# Nanobody substitutions at the surface of a YlxR protein

The target is a YlxR domain-containing protein from Bacillota, and the sequence used may represent a single domain of it. The site spans a helical face, where leucines lie among charged side chains, and a strand region near the N terminus.

Target sequence: MKTKKVPMRMCLSCRTMKPKKDLIRIVLSQDNKVLMDLTGKKNGRGAYICDDLECFLKAKKSRNIERTFSVVNDDIIYNDLEEYINRKR

Starting nanobody (VHH) sequence: QVQLQESGGGLVQPGGSLRLSCAASGFTFSSHFMSWVRQAPGEGREWVSVIDDDGDIKYYVDSVKGRFTIARDNVKNTLYLLMDSLKSDDTAVYYCAKRVKIGRGRTKDYWGQGTQVTVSS

Folding the sequences together gives this model.
Amino acid sequence: MKTKKVPMRMCLSCRTMKPKKDLIRIVLSQDNKVLMDLTGKKNGRGAYICDDLECFLKAKKSRNIERTFSVVNDDIIYNDLEEYINRKR
Amino acid sequence: QVQLQESGGGLVQPGGSLRLSCAASGFTFSSHFMSWVRQAPGEGREWVSVIDDDGDIKYYVDSVKGRFTIARDNVKNTLYLLMDSLKSDDTAVYYCAKRVKIGRGRTKDYWGQGTQVTVSS
Repeated sequence: MKTKKVPMRMCLSCRTMKPKKDLIRIVLSQDNKVLMDLTGKKNGRGAYICDDLECFLKAKKSRNIERTFSVVNDDIIYNDLEEYINRKR
Repeated sequence: QVQLQESGGGLVQPGGSLRLSCAASGFTFSSHFMSWVRQAPGEGREWVSVIDDDGDIKYYVDSVKGRFTIARDNVKNTLYLLMDSLKSDDTAVYYCAKRVKIGRGRTKDYWGQGTQVTVSS
């Protein structure tokens, strides 16, 4: 049996470990702005959320992104996440 | 096993109303978020509305806000979508959907067969 190690990260909403490629990375920039990082190349402290509306809605209700990064009132990241997650596929 | 069965679709004129129902079985309905998803011919799926397990959180895509109302009955294990002021752009197959965690961080979406909503003059 072959075992392959895949980078795993925890979704900040559902707290489920998933392959990093299946999550949306969000980062705190040097300017204290929280941004989506779709390439994985942005510098800064990162957190991860599932690409799904349930995890997004839980995050929005609890403001857990603001808690995670110790920032206040970051509606821009929630609007950006909503638009990305609700894209037609 | 999870079963979802949509009903209540039909042909209506613009400005009309429909009430969709989804009968759910095979899982603990009251413990799960539920969704309505629609798909027009040749287009991708669009999450129209989402409701949390107790009905406290409701989401609507912008194109239906103020016209559609999602509701659930956790005693009857039934999901509803009340659609008012229907427009031709609402024409689609509407699916009741749920997401299930299947272990090791994976999820699976379950859908019913869908119910056709057609809005035309």

The target's helices contribute L53, E54, C55, L57, K58, K60, K61 and E82 to the site, its strands M8, M10, R15, T16 and M17, and its loops C14, D52 and R89. All structures and outcomes here are computed predictions about the interface, not measurements.

Each mutant is made from, and compared with, the best design so far, called the incumbent. Substitutions are always in the binder, whose antigen-binding loops are CDR1, CDR2 and CDR3. Numbering is sequential along each chain and follows no antibody scheme.

## The binder's CDR loops

Mutant 1 carries I57V and Y59D in CDR2 and T107S in CDR3. The starting design cannot be placed reliably on the target, so its residues have no assignable contacts. The substitutions render the binder less potent in predicted binding. The mutant's placement is also uncertain, leaving no structural explanation.

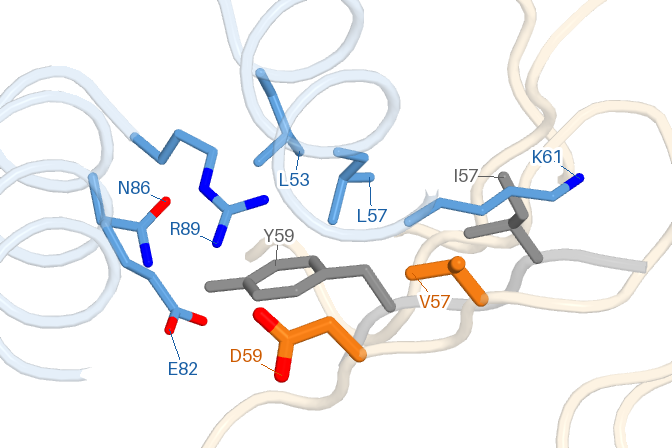
Y59D and I57V are shown with target L53, L57, K61 and E82, with old side chains in gray, new ones in orange and target residues in blue. Throughout, dashed lines are the polar contacts of just the one model drawn; the text goes by what most predictions agree on, which may be fewer bonds.

Mutant 2 alters CDR3 of the starting design through K101V and G105Y. The predicted effect is a looser hold on the target. A charge is removed and an aromatic ring added, but without a dependable model neither can be blamed.

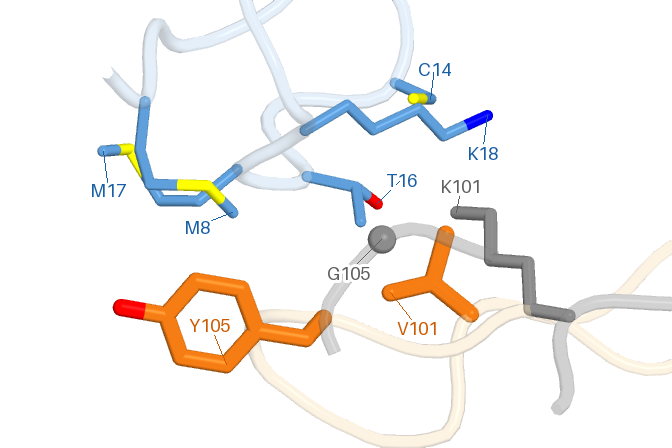
G105Y and K101V are shown with target M8, C14, T16 and M17.

Mutant 3 combines D52T in CDR2 with G105E in CDR3. Compared with the incumbent, the pair produces looser computed binding. It effectively moves a negative charge between loops, and the binding geometry stays unresolved.

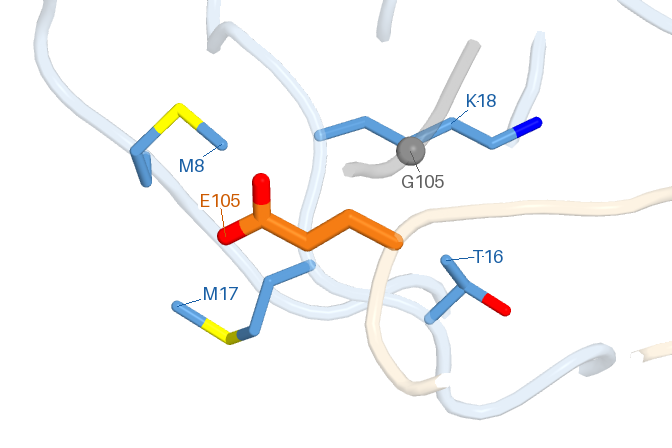
G105E is shown with target M8, T16, M17 and K18.

Mutant 4 introduces F33Y in CDR1, with D52N and Y59F in CDR2. For these conservative substitutions, the predicted binding verdict is unfavorable. Again, no trustworthy contacts are available to explain it.

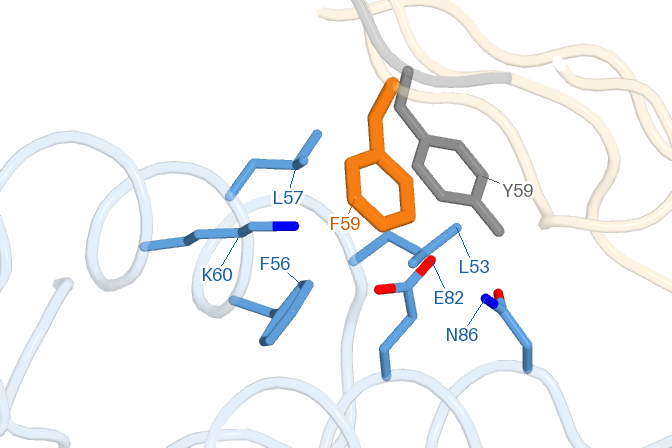
Y59F is shown with target L53, L57, K60 and E82.

Mutant 5, still made from the starting design, carries V50I and Y59R in CDR2 and G103N in CDR3. With these substitutions, predicted affinity rises sharply, and all three are carried forward.

A defined complex now emerges. Binder I50 rests against target E54 and L57, while binder R59 lies along target L57 and E82 and forms a salt bridge with the latter. Binder N103 makes no consistent contact. Arginine plausibly suits this spot because its hydrocarbon stem can cover leucine while its charged tip reaches glutamate, apparently outweighing repulsion from nearby target K60. No substitution is tested alone, however, so the gain belongs to the set.

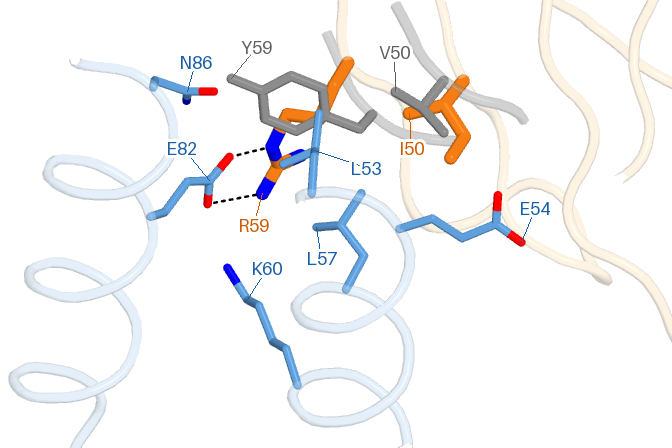
Y59R and V50I are shown with target E54, L57, K60 and E82.

## The target's helical face and adjoining strands

Mutant 6 introduces I50K and G105W. In the incumbent, I50 contacts target E54 and L57, and G105 only grazes target T16. The pair greatly weakens predicted affinity, and the binder no longer has a reliable placement. Although lysine could in principle pair with target E54, burying its charge beside a leucine may be costly. The bulky tryptophan could also contribute.

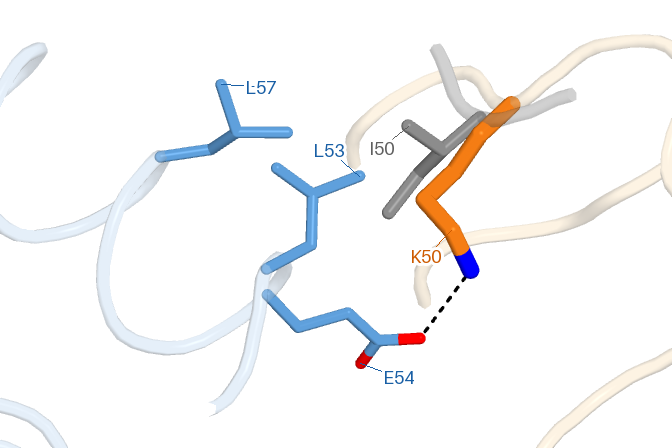
I50K is shown with target L53, E54 and L57.

Mutant 7 makes R99K and G105Y in CDR3. Binder R99 forms a salt bridge with target D52, while binder G105 just reaches target T16. The substitutions render the binder far more potent in predicted binding, and this mutant becomes the incumbent.

Binder K99 preserves the salt bridge, and the new tyrosine settles against target M8 and M17, whose flexible, sulfur-containing side chains are good partners for an aromatic ring. Binder K101 gains a hydrogen bond to the backbone of target R15, and binder R104 pairs backbone to backbone with target M17, although binder R59 loses its packing against target E82. CDR3 thus appears to become anchored on the strands. G105Y is also present in the unsuccessful mutant 2, so any benefit from it probably depends on the surrounding sequence.

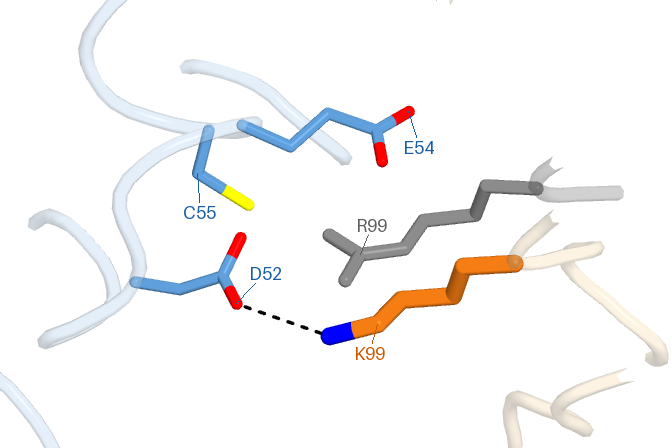
R99K is shown with target D52, E54 and C55.

Mutant 8 combines F33M, I50Y and K98R. Binder F33 lies against target E54, L57 and K58, binder I50 meets target E54, and binder K98 has no regular partner on the target. The modelled hold becomes much looser, with no well-defined complex. Losing the ring at position 33 or crowding position 50 could spoil the fit against the helix.

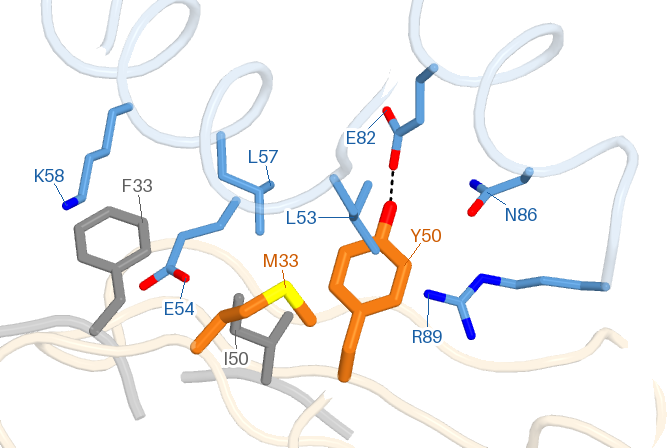
F33M and I50Y are shown with target L53, E54, L57 and K58.

Mutant 9 carries H32N, D54S and V100S, one in each CDR. Of the old residues, only D54 steadily engages the target, through a salt bridge with target K61. Relative to the incumbent, the set produces tighter predicted binding and is retained.

Binder S54 now hydrogen bonds to target K61, while binder N32 and S100 make no lasting contact. The contacts do not readily explain the gain. Serine may relieve charge crowding beside binder D52 and D53, or the other substitutions may favor a suitable loop shape.

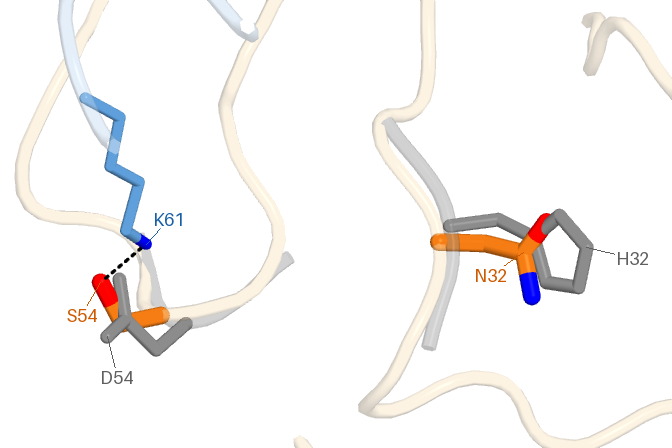
D54S and H32N are shown with target K61.

## CDR2 and CDR3 contacts around target K61 and R15

Mutant 10 introduces F33Y, D53W and R59Y. Binder F33 covers target E54, L57 and K58, and binder D53 pairs with target K61. Binder R59 lies across target L53 and L57, near K60, and bridges to target E82. The computed binding verdict is unfavorable.

Binder Y33 no longer reaches target L57, and binder W53 finds no stable partner. Binder Y59 keeps the leucine contacts and hydrogen bonds to target E82 and N86. Binder D52 and S54 both release target K61. In the framework, E43, R45 and E46 gain contacts with target K88 or R89, while binder W47 leaves target R89. This suggests a shifted binder whose new contacts do not repay the loss around target K61.

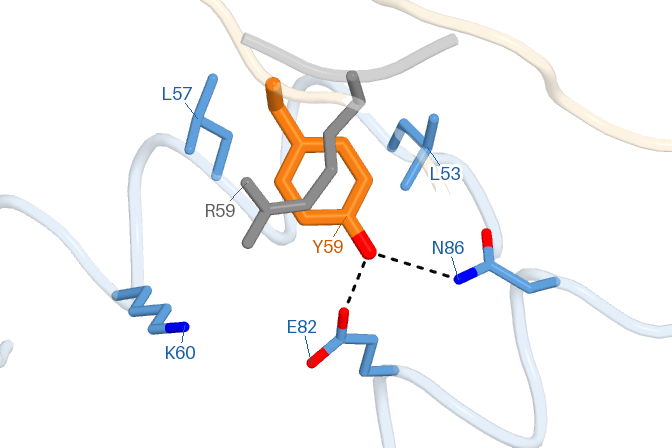
R59Y is shown with target L53, L57, K60, E82 and N86.

Mutant 11 pairs I57E with K101I. Binder I57 sits against target L57 and K61, and binder K101 donates a hydrogen bond to the backbone of target R15. With these substitutions, expected affinity falls. The glutamate only brushes target L57 and K60, and the new isoleucine contacts target C14 but cannot supply the hydrogen bond. Lost nonpolar packing, the lost polar anchor or both may be responsible.

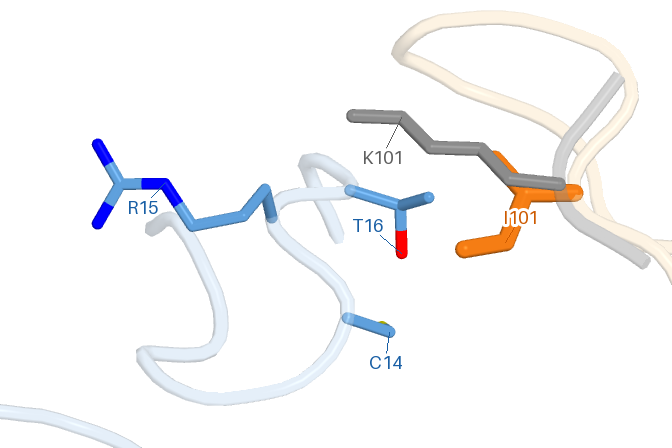
K101I is shown with target C14, R15 and T16.

Mutant 12 carries S54W, I57D and K101R. The old residues provide, respectively, a hydrogen bond to target K61, packing against target L57 and K61, and the bond to the backbone of target R15. The combination weakens predicted affinity.

Binder R101 keeps that backbone bond and adds packing against target R15, so the cost more likely lies in CDR2. There, W54 leans on target K61 without a hydrogen bond, and D57 scarcely reaches target L57 and K60. As in mutant 11, an acid seems a poor replacement for isoleucine.

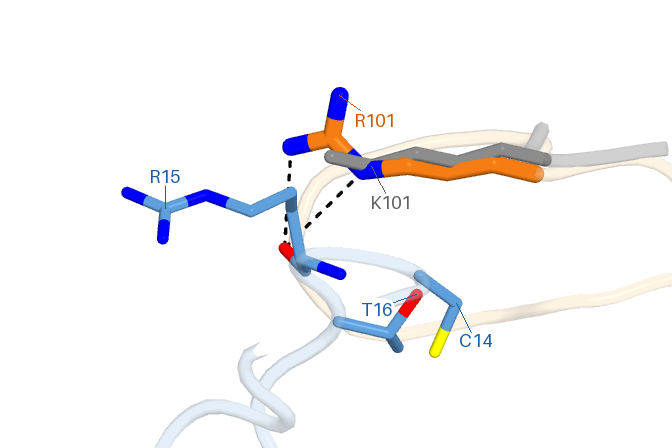
K101R is shown with target C14, R15 and T16.

Mutant 13 makes D53Y, R59K and R104V. Binder D53 pairs with target K61, binder R59 spans target L53, L57 and E82, and binder R104 holds target M17 through both packing and a backbone hydrogen bond. The substitutions render the binder less potent in modelled binding.

Binder Y53 trades the salt bridge for packing against target K61, which also loses its bond to binder S54. Binder K59 retains target L57 and E82 but not L53, and binder V104 keeps only the backbone bond. These losses probably outweigh a new hydrogen bond from binder K101 to the backbone of target C14.

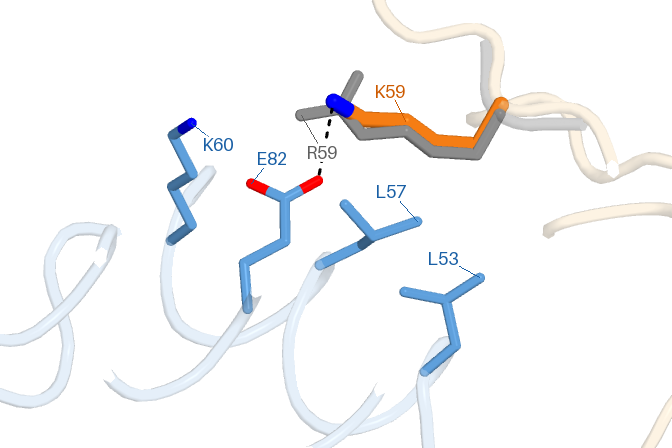
R59K is shown with target L53, L57, K60 and E82.

Mutant 14 combines D53W, K101R and R104N, at positions that engage target K61, R15 and M17, respectively. The predicted effect is a looser hold.

Binder W53 rests on target K61, which gains a salt bridge from binder D56. Binder R101 this time only skims target C14, R15 and T16, and binder N104 keeps the backbone bond to target M17 without the packing. That bond evidently tolerates different side chains, but it appears insufficient to offset the other losses, even with the replacement salt bridge.

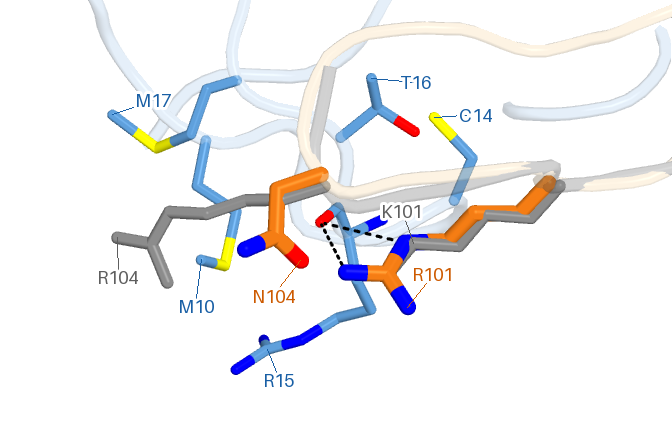
R104N and K101R are shown with target C14, R15, T16 and M17.

## CDR1 and the CDR3 tip

Mutant 15 introduces F33N, R59Y and Y105G. Binder F33 contacts target E54, L57 and K58, binder R59 contacts target L53, L57 and E82, and binder Y105 covers target M8 and M17. Compared with the incumbent, the set produces far looser predicted binding. No reliable complex remains, plausibly because ring packing is removed from the helix and the strands at once.

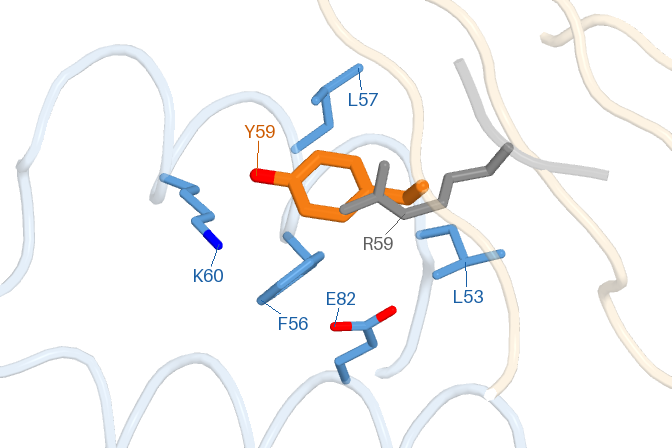
R59Y is shown with target L53, F56, L57, K60 and E82.

Mutant 16 carries F33I, D52Y and N103D. These replace the ring lying on target E54, L57 and K58, an aspartate paired with target K61, and an asparagine that lightly touches target T16. The predicted binding verdict is strongly unfavorable, and the binder's position becomes uncertain. Branched isoleucine may not reproduce the flat face of phenylalanine, and tyrosine cannot replace the negative charge.

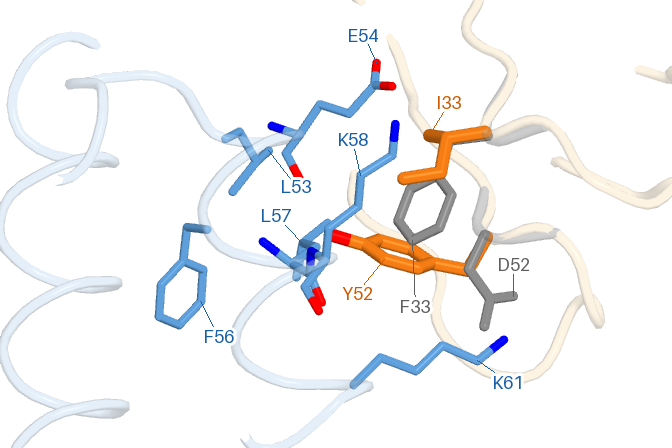
F33I and D52Y are overlaid on the incumbent's pose, with target E54, L57, K58 and K61.

Mutant 17 pairs F33K with R104Y, changing the residues that meet target E54, L57 and K58 on the helix and target M17 on the strand. With this pair, computed affinity falls steeply, and no new contacts can be assigned. Lysine would put a positive charge near target K58 in place of a nonpolar ring, a plausible cause, although R104Y may share the blame.

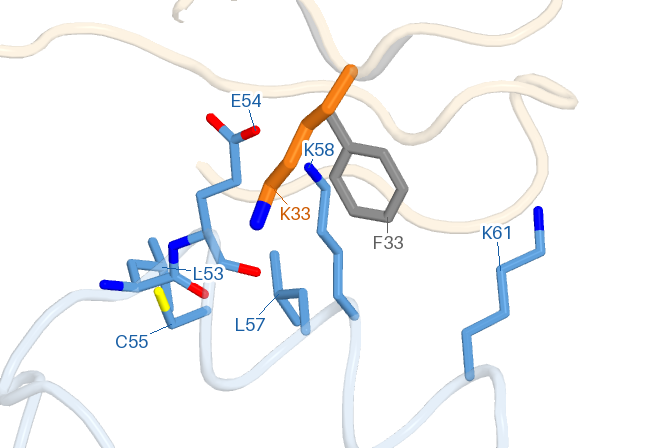
F33K is overlaid on the incumbent's pose, with target E54, L57 and K58.

Mutant 18 makes K101N, N103F and R106Y in CDR3. Binder K101 bonds to the backbone of target R15, whereas binder N103 and R106 have only glancing contact with target T16. The substitutions weaken predicted affinity.

Binder N101 instead hydrogen bonds to target T16 and the backbone of target C14. Binder F103 has no persistent contact, and binder Y106 merely grazes target T16. The rings seem to add bulk without useful packing, though the contacts alone do not settle the cause.

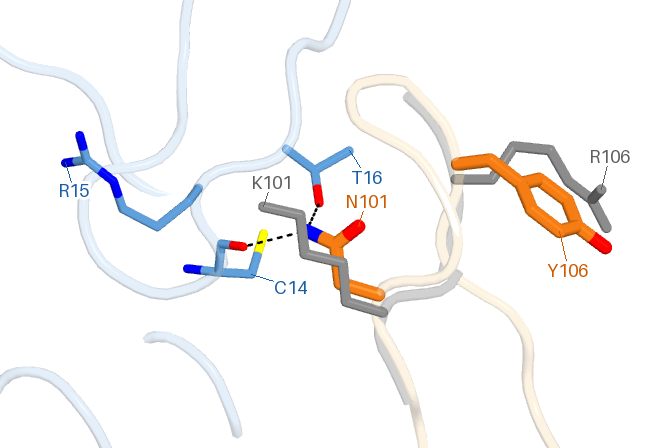
K101N and R106Y are shown with target C14, R15 and T16.

## The whole interface

The best design is mutant 9, which carries H32N, V50I, D54S, Y59R, R99K, V100S, G103N and G105Y. It is predicted to bind far better than the starting design, and its interface is modelled with confidence.

Its sequence is: QVQLQESGGGLVQPGGSLRLSCAASGFTFSSNFMSWVRQAPGEGREWVSIIDDSGDIKRYVDSVKGRFTIARDNVKNTLYLLMDSLKSDDTAVYYCAKKSKINRYRTKDYWGQGTQVTVSS

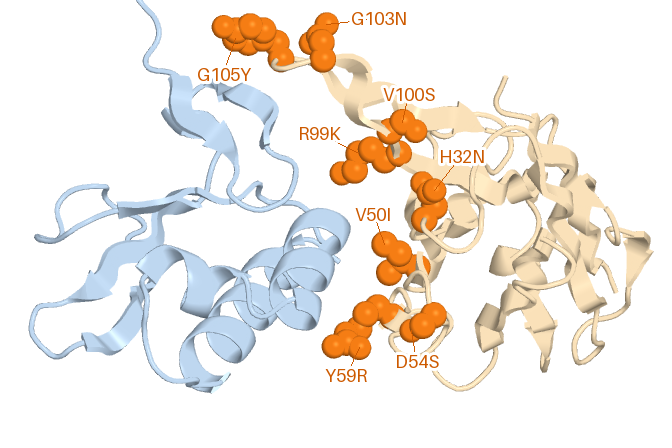
The final complex is shown with the target in pale blue, the binder in pale orange and side chains that differ from the start as orange spheres.

Because every mutant changes several residues, preferences at single positions are inferences. On the helical face, the predictions favor nonpolar cover around target L53, E54 and L57, supplied by aromatic F33 and W47 and aliphatic I50 and I57 of the binder. They favor complementary charges around that patch. Binder R59 reaches target E82 across the leucines, binder K99 pairs with target D52, and binder D52 and D53, helped by the small polar S54, hold target K61.

On the strands, the predictions favor an aromatic ring at binder position 105 against target M8 and M17, and lysine at 101 directed at the backbone of target R15. At binder position 104, they favor a long arginine that adds packing to the backbone bond with target M17.

The predictions disfavor combinations that remove the ring at binder position 33 or put lysine or tyrosine at 50, all of which accompany large losses. They also weigh against acids at 57, aromatics at 52 to 54, and replacement of binder R59, K101 or R104. Overall, they favor a binder that covers the helix, satisfies the surrounding charges and anchors CDR3 on the strands at the same time.